The target is V-type ATP synthase subunit F from Bacillota.

Target sequence: MHMKLITDNRELALGSRLSGIQTREVDEHTDLSEEWNMAVEDTDLGVLYLSKHVAEALQEEIDTFRAKHHRPIVVVLPEQKEN

Starting nanobody, numbered sequentially along the chain: QVQLVESGGGLVQAGDSLRLSCAASGRTFRSRDLGWFRQALGKEREFVAVIGPIKGKTYYTDSVKGRFTISRDNAKNTVYLQMNSLKPEDTAVYYCARAARGNIEASISPSSMDYWGQGTQVTVSS

The two are predicted to dock like this:
């Protein structure tokens, strides 16, 4: 079982990669729905971390997913300071 | 299935303001780029404004910068276009659209949209 982070925060992404966490840094050029689908379809994923802004954009997907599935566990991180 | 319904169009005079609304139904509203396009009589549909899902990044065509503001209210599944200082050249059918893919630079092209509203007429008289 692996952990993954999807985040729009560069400092968090860097720190997570240095800690060995599979990390996807996203922005306005990223297909966020596709990133979500790839993450939840990964059968080896135990925990999916999302930064606050990413979770807000994916709120409909998260709500639908939690109603039907136990894994991955979706964890929304508290808001991070911006540079 | 996604449906987009525009409202707020009408006949106004040059210099007036008008606010367009686009109510979205269906899934994946919050995770996609949303935009406004317009089509004047005898012309091709052209990009006006687009807003992204993360931190509300916005882009505008040059002719409307400083006059038009796009915004979104995710709680109401609605995107807005505030149009100030309207000119006769702004006369067109305005369309709300949702991008098929998540790349805001591509979302300025009509061919990159997977859902369109039926449009609302804005007419600006001199």
């Amino acid at each position: 079982m692996h952990m993954k982070l999807i985040t729009d925060n560069r400092e968090l992404a860097l720190g997570s990669r240095l800690s060995g966490i599979q990390t996807r840094e996203v922005d306005e050029h990223t297909d966020l729905s596709e990133e979500w689908n790839m993450a939840v379809e990964d059968t080896d994923l135990g925990v999916l971390y999302l930064s606050k802004h990413v979770a807000e954009a994916l709120q409909e997907e998260i709500d639908t997913f939690r109603a039907k599935h136990h894994r991955p566990i979706v964890v929304v991180l508290p808001e991070q300071k911006e540079n | 299935q996604v449906q987009l319904v525009e409202s707020g169009g009408g006949l106004v005079q040059a210099g007036d303001s008008l606010r367009l609304s686009c109510a979205a139904s269906g899934r994946t509203f919050r995770s996609r780029d949303l935009g406004w396009f317009r089509q004047a009589l005898g012309k091709e549909r052209e990009f006006v404004a687009v807003i992204g899902p993360i931190k509300g990044k916005t882009y505008y065509t040059d002719s409307v910068k400083g006059r038009f503001t796009i915004s979104r209210d995710n709680a109401k599944n609605t995107v807005y276009l505030q149009m100030n200082s309207l000119k006769p050249e702004d006369t067109a059918v305005y369309y709300c659209a949702r991008a098929a893919r998540g790349n805001i630079e591509a979302s300025i092209s009509p061919s990159s949209m997977d859902y369109w509203g039926q449009g609302t007429q804005v007419t600006v008289s001199s």

All structures and changes in binding described here came from computer predictions, and none was measured at the bench.

The first variant, Phe29Pro/Arg101Trp, was a far poorer predicted binder than the starting design. The backbone of Phe29, in the binder's CDR1, had hydrogen-bonded to target Glu60, and Arg101 in CDR3 had formed salt bridges with target Asp31 and Glu34. Proline has no backbone NH to donate and tryptophan has no positive charge, so either swap could have weakened the hold on these acidic residues. The variant could not be placed reliably on the target.

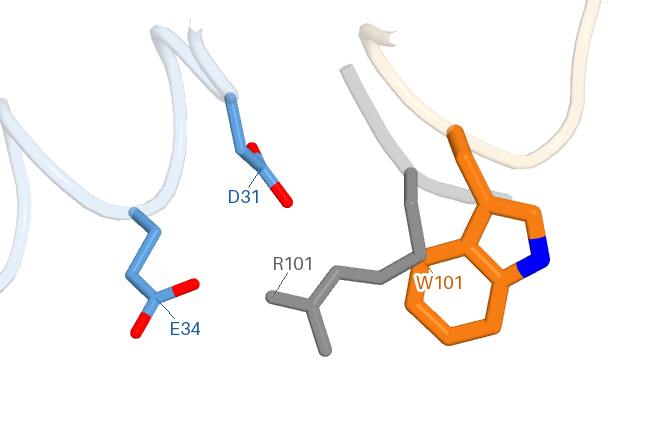
Arg101Trp near target Asp31 and Glu34, with the old side chain in gray, the new one in orange and target residues in blue. Here and below, any dashes link polar atoms that lie close in one sampled model; only those that persist from model to model count as bonds in the text.

With Gly102Gln alone, the modelled interface deteriorated. Gly102 in CDR3 had made a backbone-to-backbone hydrogen bond with target Asp31, and the glutamine version had no dependable pose. Such a bond brings two main chains close together, which may have left little room for a long side chain.

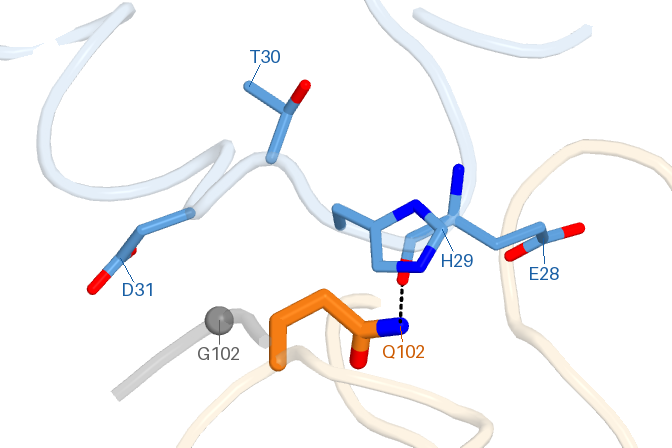
Gly102Gln beside target Glu28, His29, Thr30 and Asp31.

Arg101Gly/Ser112Gly was computed to be highly unfavorable, and its binding position was uncertain. Glycine could not replace the salt bridges from Arg101 to target Asp31 and Glu34, while Ser112, further along CDR3, had made no consistent contact. The lost charge was a plausible cause, although the added glycines might also have loosened the loop.

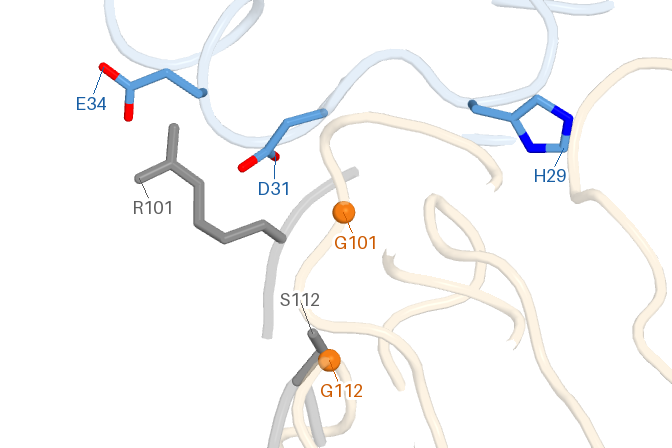
Arg101Gly/Ser112Gly with target His29, Asp31 and Glu34.

The modelled interface deteriorated sharply with Arg32Ile/Ile54Tyr, leaving no trustworthy pose. Arg32 in CDR1 had hydrogen-bonded to target Ser33, which an isoleucine side chain cannot do. Ile54 in CDR2 had rested against target Asp8 and Leu32, where a tyrosine ring may have been too bulky. The two effects could not be separated.

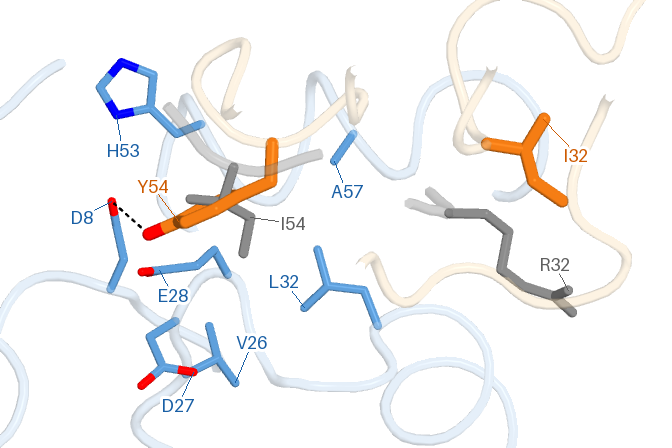
Arg32Ile/Ile54Tyr among target Asp8, Val26, Asp27, Glu28, Leu32, His53 and Ala57.

Thr28Gly/Ile54Leu gave a better predicted binder, which became the current lead. Gly28 in CDR1 kept threonine's hydrogen bond to target Glu60, since that bond came from the backbone. Where Ile54 had touched target Asp8 and Leu32, Leu54 nestled against Val26, Asp27, Leu32, His53 and Val54. The binder's Arg30 also gained packing against target Gln59 and Glu60. Leucine branches further from the backbone than isoleucine and may have fitted this partly hydrophobic patch better, though it was not tested apart from Gly28.

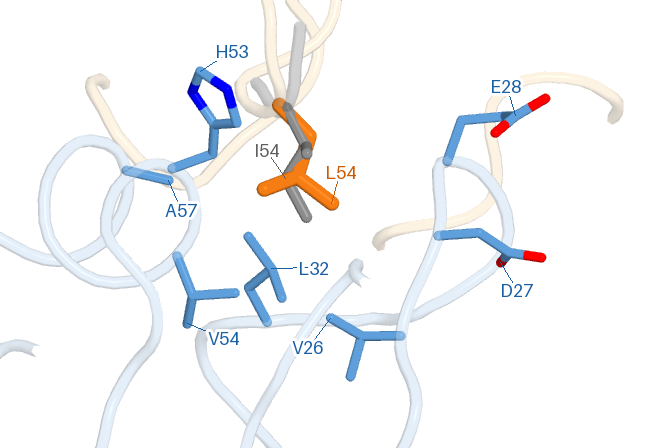
Ile54Leu with target Val26, Asp27, Glu28, Leu32, His53, Val54 and Ala57.

Against this lead, Arg30Ile/Lys55Arg was computed to be strongly unfavorable. Arg30 in CDR1 had hydrogen-bonded to the backbone of target Glu56 and lain along Gln59 and Glu60, whereas isoleucine only packed against Glu56. Lys55 in CDR2 had formed salt bridges with target Asp8 and Glu82 and touched His53, but Arg55 made just a backbone hydrogen bond to Glu28.

The nanobody had shifted, bringing the backbone of its Leu54 and Gly56 to target Glu28 as well. In CDR1, Arg27, Gly28 and Ser31 lost their hydrogen bonds to target Thr64, Glu60 and Glu61, respectively. The new contacts apparently did not make up for this loosened grip on the helix.

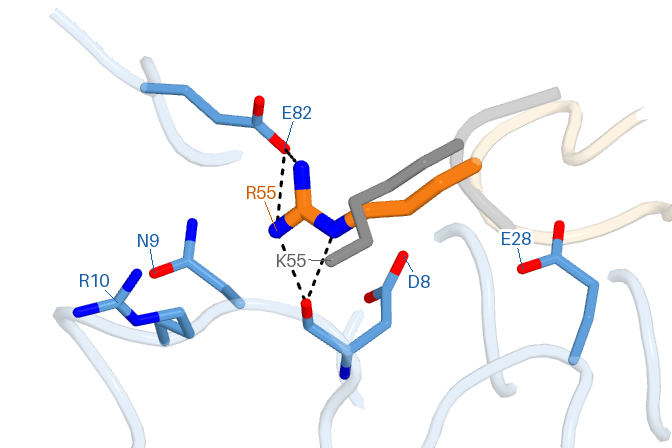
Lys55Arg near target Asp8, Asn9, Arg10, Glu28 and Glu82, with the old binder laid onto the new pose.

Arg30Ile/Lys55Tyr/Ile104Phe was a much poorer predicted binder, with no reliable placement. It removed the positive charges from Arg30, beside the target's acidic helix, and from Lys55, the partner of target Asp8 and Glu82. It also enlarged Ile104 in CDR3, which had packed on target Glu28 and made a backbone-to-backbone bond with it. The recurrence of Arg30Ile cast suspicion on that swap without isolating it.

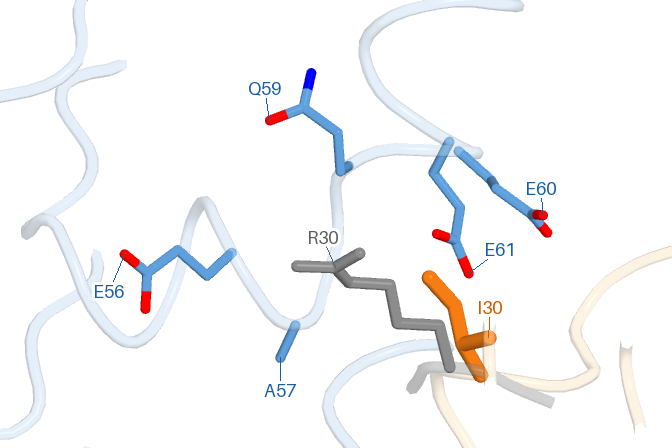
Arg30Ile beside target Glu56, Ala57, Gln59, Glu60 and Glu61.

Pro53Met/Ala100His made the modelled interface deteriorate greatly. Pro53 in CDR2 had only grazed target Leu32 and Ala57, and methionine packed against both. In CDR3, Ala100 had brushed target Asp31, while histidine found no lasting partner. The binder moved, and its Arg30 gained a salt bridge to target Glu56 but left Gln59, while Arg27 and Gly28 lost their bonds to target Thr64 and Glu60. The larger side chains may have bought local packing at the expense of the overall fit.

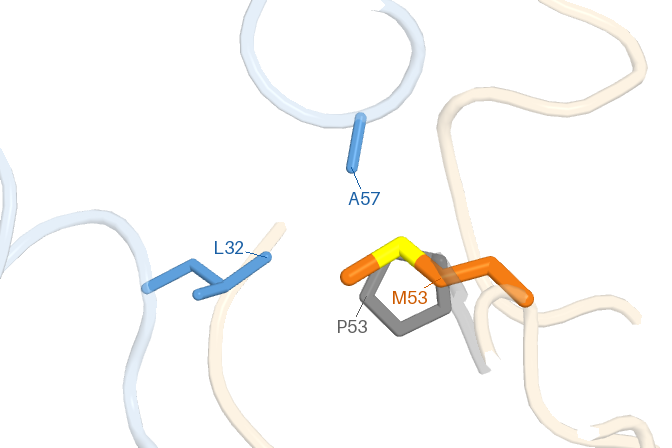
Pro53Met against target Leu32 and Ala57.

Arg32Leu/Asn103Gln was computed to be very unfavorable, and the complex could not be modelled with confidence. Like isoleucine earlier, leucine could not reproduce the hydrogen bond from Arg32 to target Ser33. Asn103 in CDR3 had leaned on target His29, and glutamine's extra length might have disturbed that fit.

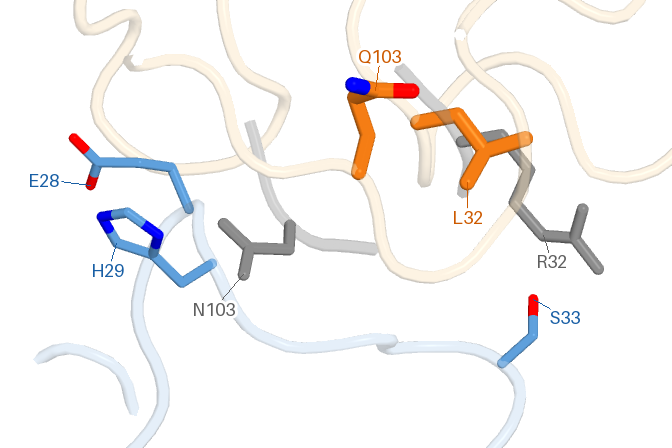
Arg32Leu/Asn103Gln with target Glu28, His29 and Ser33.

The modelled interface improved with Arg32Lys/Arg101Lys/Ser111Arg, and all three swaps were carried forward. Lys32 only grazed target Asp31 and Ser33, where arginine had hydrogen-bonded to Ser33. Arg101 had already been reduced to a light touch on target Asp31, and lysine behaved similarly. Neither serine nor arginine at CDR3 position 111 made steady contact. The binder's Arg27 gained a hydrogen bond to the backbone of target Glu60, but the swapped residues' own contacts did not explain the result. Extra positive charge facing an acidic target was one possibility.

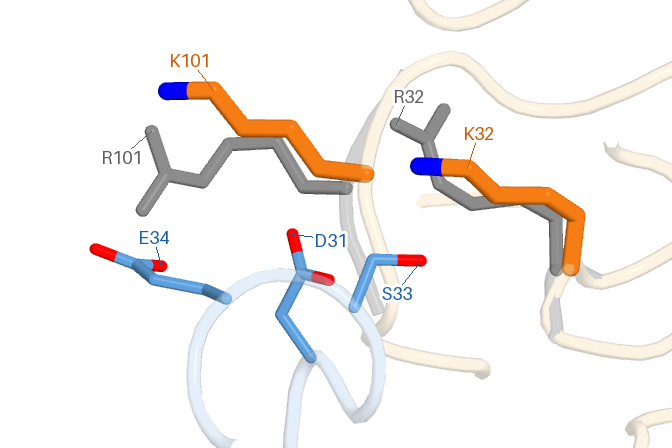
Arg32Lys/Arg101Lys near target Asp31, Ser33 and Glu34.

Lys55Arg by itself produced a better predicted binder and became the current lead. Arginine kept lysine's salt bridge to target Asp8 and its packing on His53, and added a hydrogen bond to His53. The binder's Arg30 also regained its bond to the backbone of target Glu56. The broad guanidinium group probably helped by engaging neighboring partners at once. This suggested that the earlier loss with Arg30Ile/Lys55Arg owed more to Ile30, although the background had changed in between.

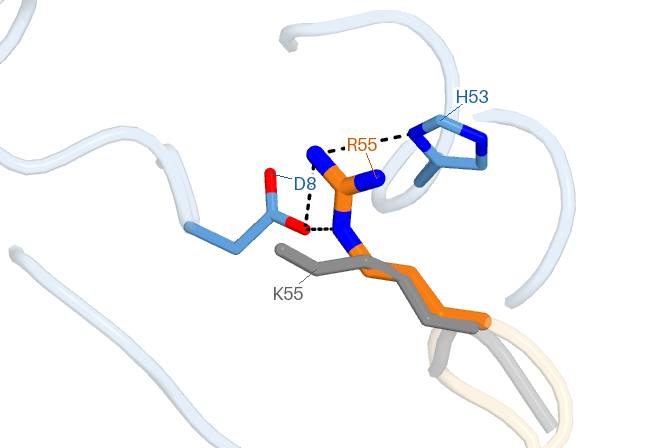
Lys55Arg with target Asp8 and His53.

Lys32Arg/Leu54Lys was a far poorer predicted binder and had no well-defined pose. Lys32 had by then been hydrogen-bonding to target Ser33, as arginine had in earlier leads, so that reversal seemed the milder change. Leu54 had been enclosed by target Asp8, Val26, Asp27, Leu32, His53 and Val54. Burying a charge among the valines and leucine was the likelier problem, despite the nearby aspartates.

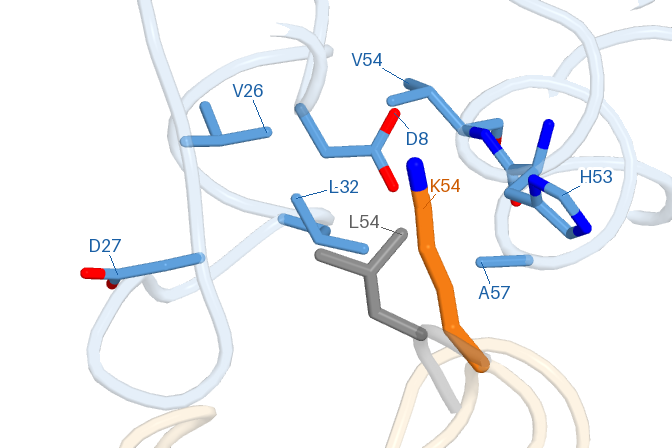
Leu54Lys among target Asp8, Val26, Asp27, Leu32, His53, Val54 and Ala57, with the variant laid onto the earlier design's pose.

Under Lys32Phe/Gly102Asp/Glu105Arg, the modelled interface deteriorated severely, and no credible placement emerged. Phenylalanine could not keep the hydrogen bond from Lys32 to target Ser33. Aspartate put a negative charge where the backbone of Gly102 had bonded to target Asp31, inviting repulsion. Arginine reversed the charge of Glu105 in CDR3, which had packed against and hydrogen-bonded to target His29. Any of these could have contributed.

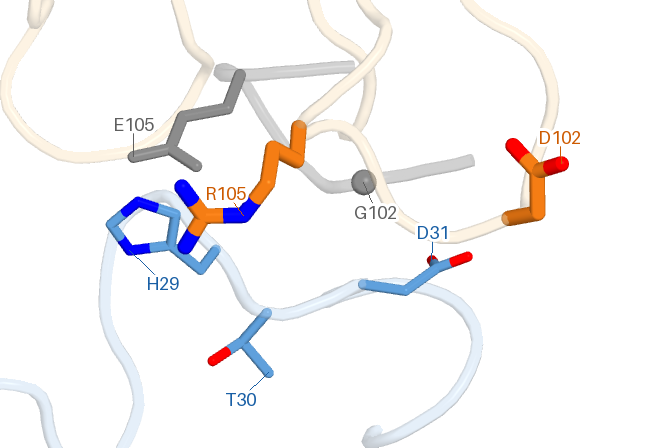
Gly102Asp/Glu105Arg near target His29, Thr30 and Asp31, with the variant laid onto the earlier design's pose.

Tyr59Lys/Ile108Met was computed to be favorable, and both swaps joined the current lead. Neither position 59 in CDR2 nor position 108 in CDR3 touched the target consistently, before or after, so contacts offered no explanation. An indirect effect on loop shape or overall charge was conceivable.

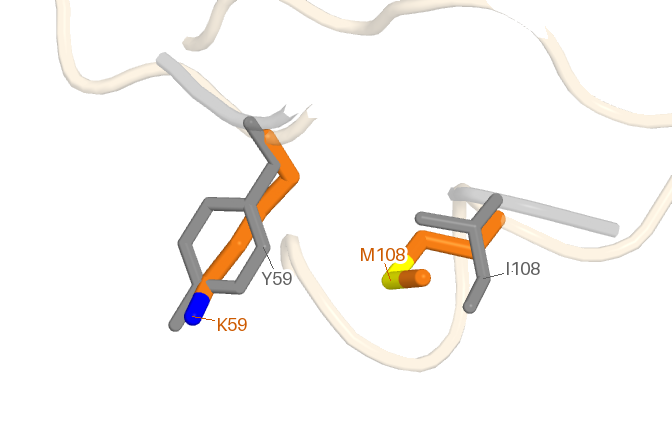
Tyr59Lys/Ile108Met, with no target residue close enough to be drawn.

Arg55Gln/Lys101Arg/Gly102Ser yielded a poorer predicted binder. Gln55 kept the hydrogen bond and packing with target His53 but lost arginine's salt bridges to Asp8 and Glu82. Arg101 formed a salt bridge with target Glu34, where lysine had merely brushed Asp31. Ser102 preserved glycine's backbone bonds to target Asp31 and added packing there. Elsewhere, the binder's Lys32 gained a salt bridge to target Asp31, while Arg30 lost its hold on target Glu56 and Glu60. The losses at binder positions 55 and 30 seemed to outweigh the gains.

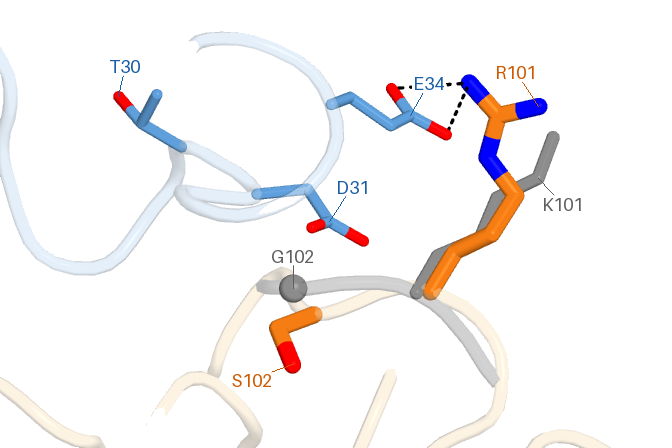
Lys101Arg/Gly102Ser beside target Thr30, Asp31 and Glu34.

Arg55Phe/Lys57Ser/Ile104Asn was computed to be unfavorable by a wide margin. Phe55 lay against target Asp8 and Asp27, with none of arginine's salt bridges or its bond to His53. Ser57 in CDR2 still packed on target Glu28, but without lysine's complementary charge. Asn104 scarcely reached that glutamate, losing isoleucine's packing and backbone bond. The binder's Arg27, Arg30 and Leu54 also shed contacts, suggesting that the disruption had spread across the interface.

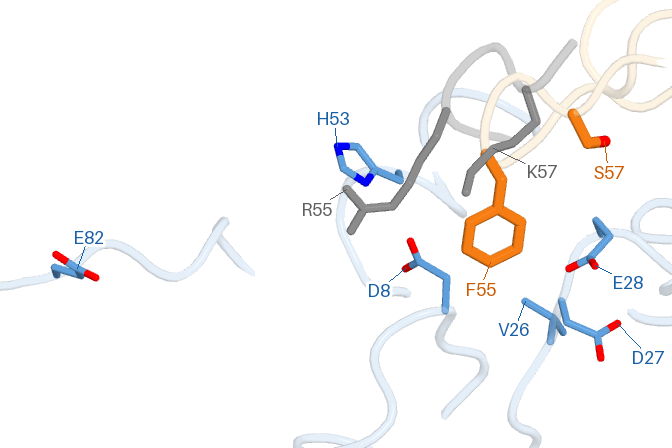
Arg55Phe/Lys57Ser with target Asp8, Val26, Asp27, Glu28, His53 and Glu82.

The best design overall carried Thr28Gly/Arg32Lys/Ile54Leu/Lys55Arg/Tyr59Lys/Arg101Lys/Ile108Met/Ser111Arg. It was a far better predicted binder than the starting nanobody, and its interface was modelled with confidence.

Final sequence: QVQLVESGGGLVQAGDSLRLSCAASGRGFRSKDLGWFRQALGKEREFVAVIGPLRGKTKYTDSVKGRFTISRDNAKNTVYLQMNSLKPEDTAVYYCARAAKGNIEASMSPRSMDYWGQGTQVTVSS

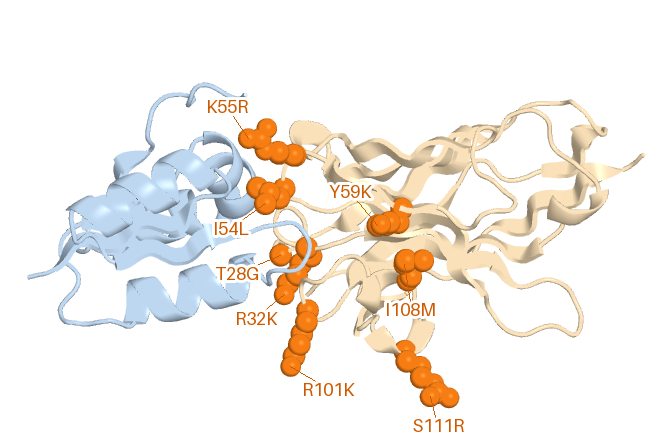
The whole final complex, with the target in pale blue, the binder in pale orange and side chains that differ from the start as orange spheres.

The predictions favored a binder that met this acidic target with positive and polar groups around a snug hydrophobic contact. In CDR2, that meant leucine at position 54 against target Val26, Leu32 and Val54, and arginine at 55 reaching target Asp8, Glu82 and His53. In CDR1, Arg27, the Gly28 backbone, Arg30 and Ser31 held the target helix from Glu56 to Thr64, while a basic residue at 32 bonded to target Ser33. In CDR3, the backbones of Gly102 and Ile104 paired with target Asp31 and Glu28, and Asn103 and Glu105 rested on target His29. Small residues appeared to suit binder position 102, and every lead had lysine or arginine at 101.

The predictions disfavored glutamine at binder position 102. They also disfavored variants with hydrophobic residues at 30 or 32, tyrosine or lysine at 54, a neutral residue at 55 or 101, or added bulk at 53 and 100, although those swaps were only seen in combinations. Above all, the models favored keeping the CDR1 hold on the helix and the CDR2 salt bridges together, since variants that traded either for new contacts were poorer predicted binders.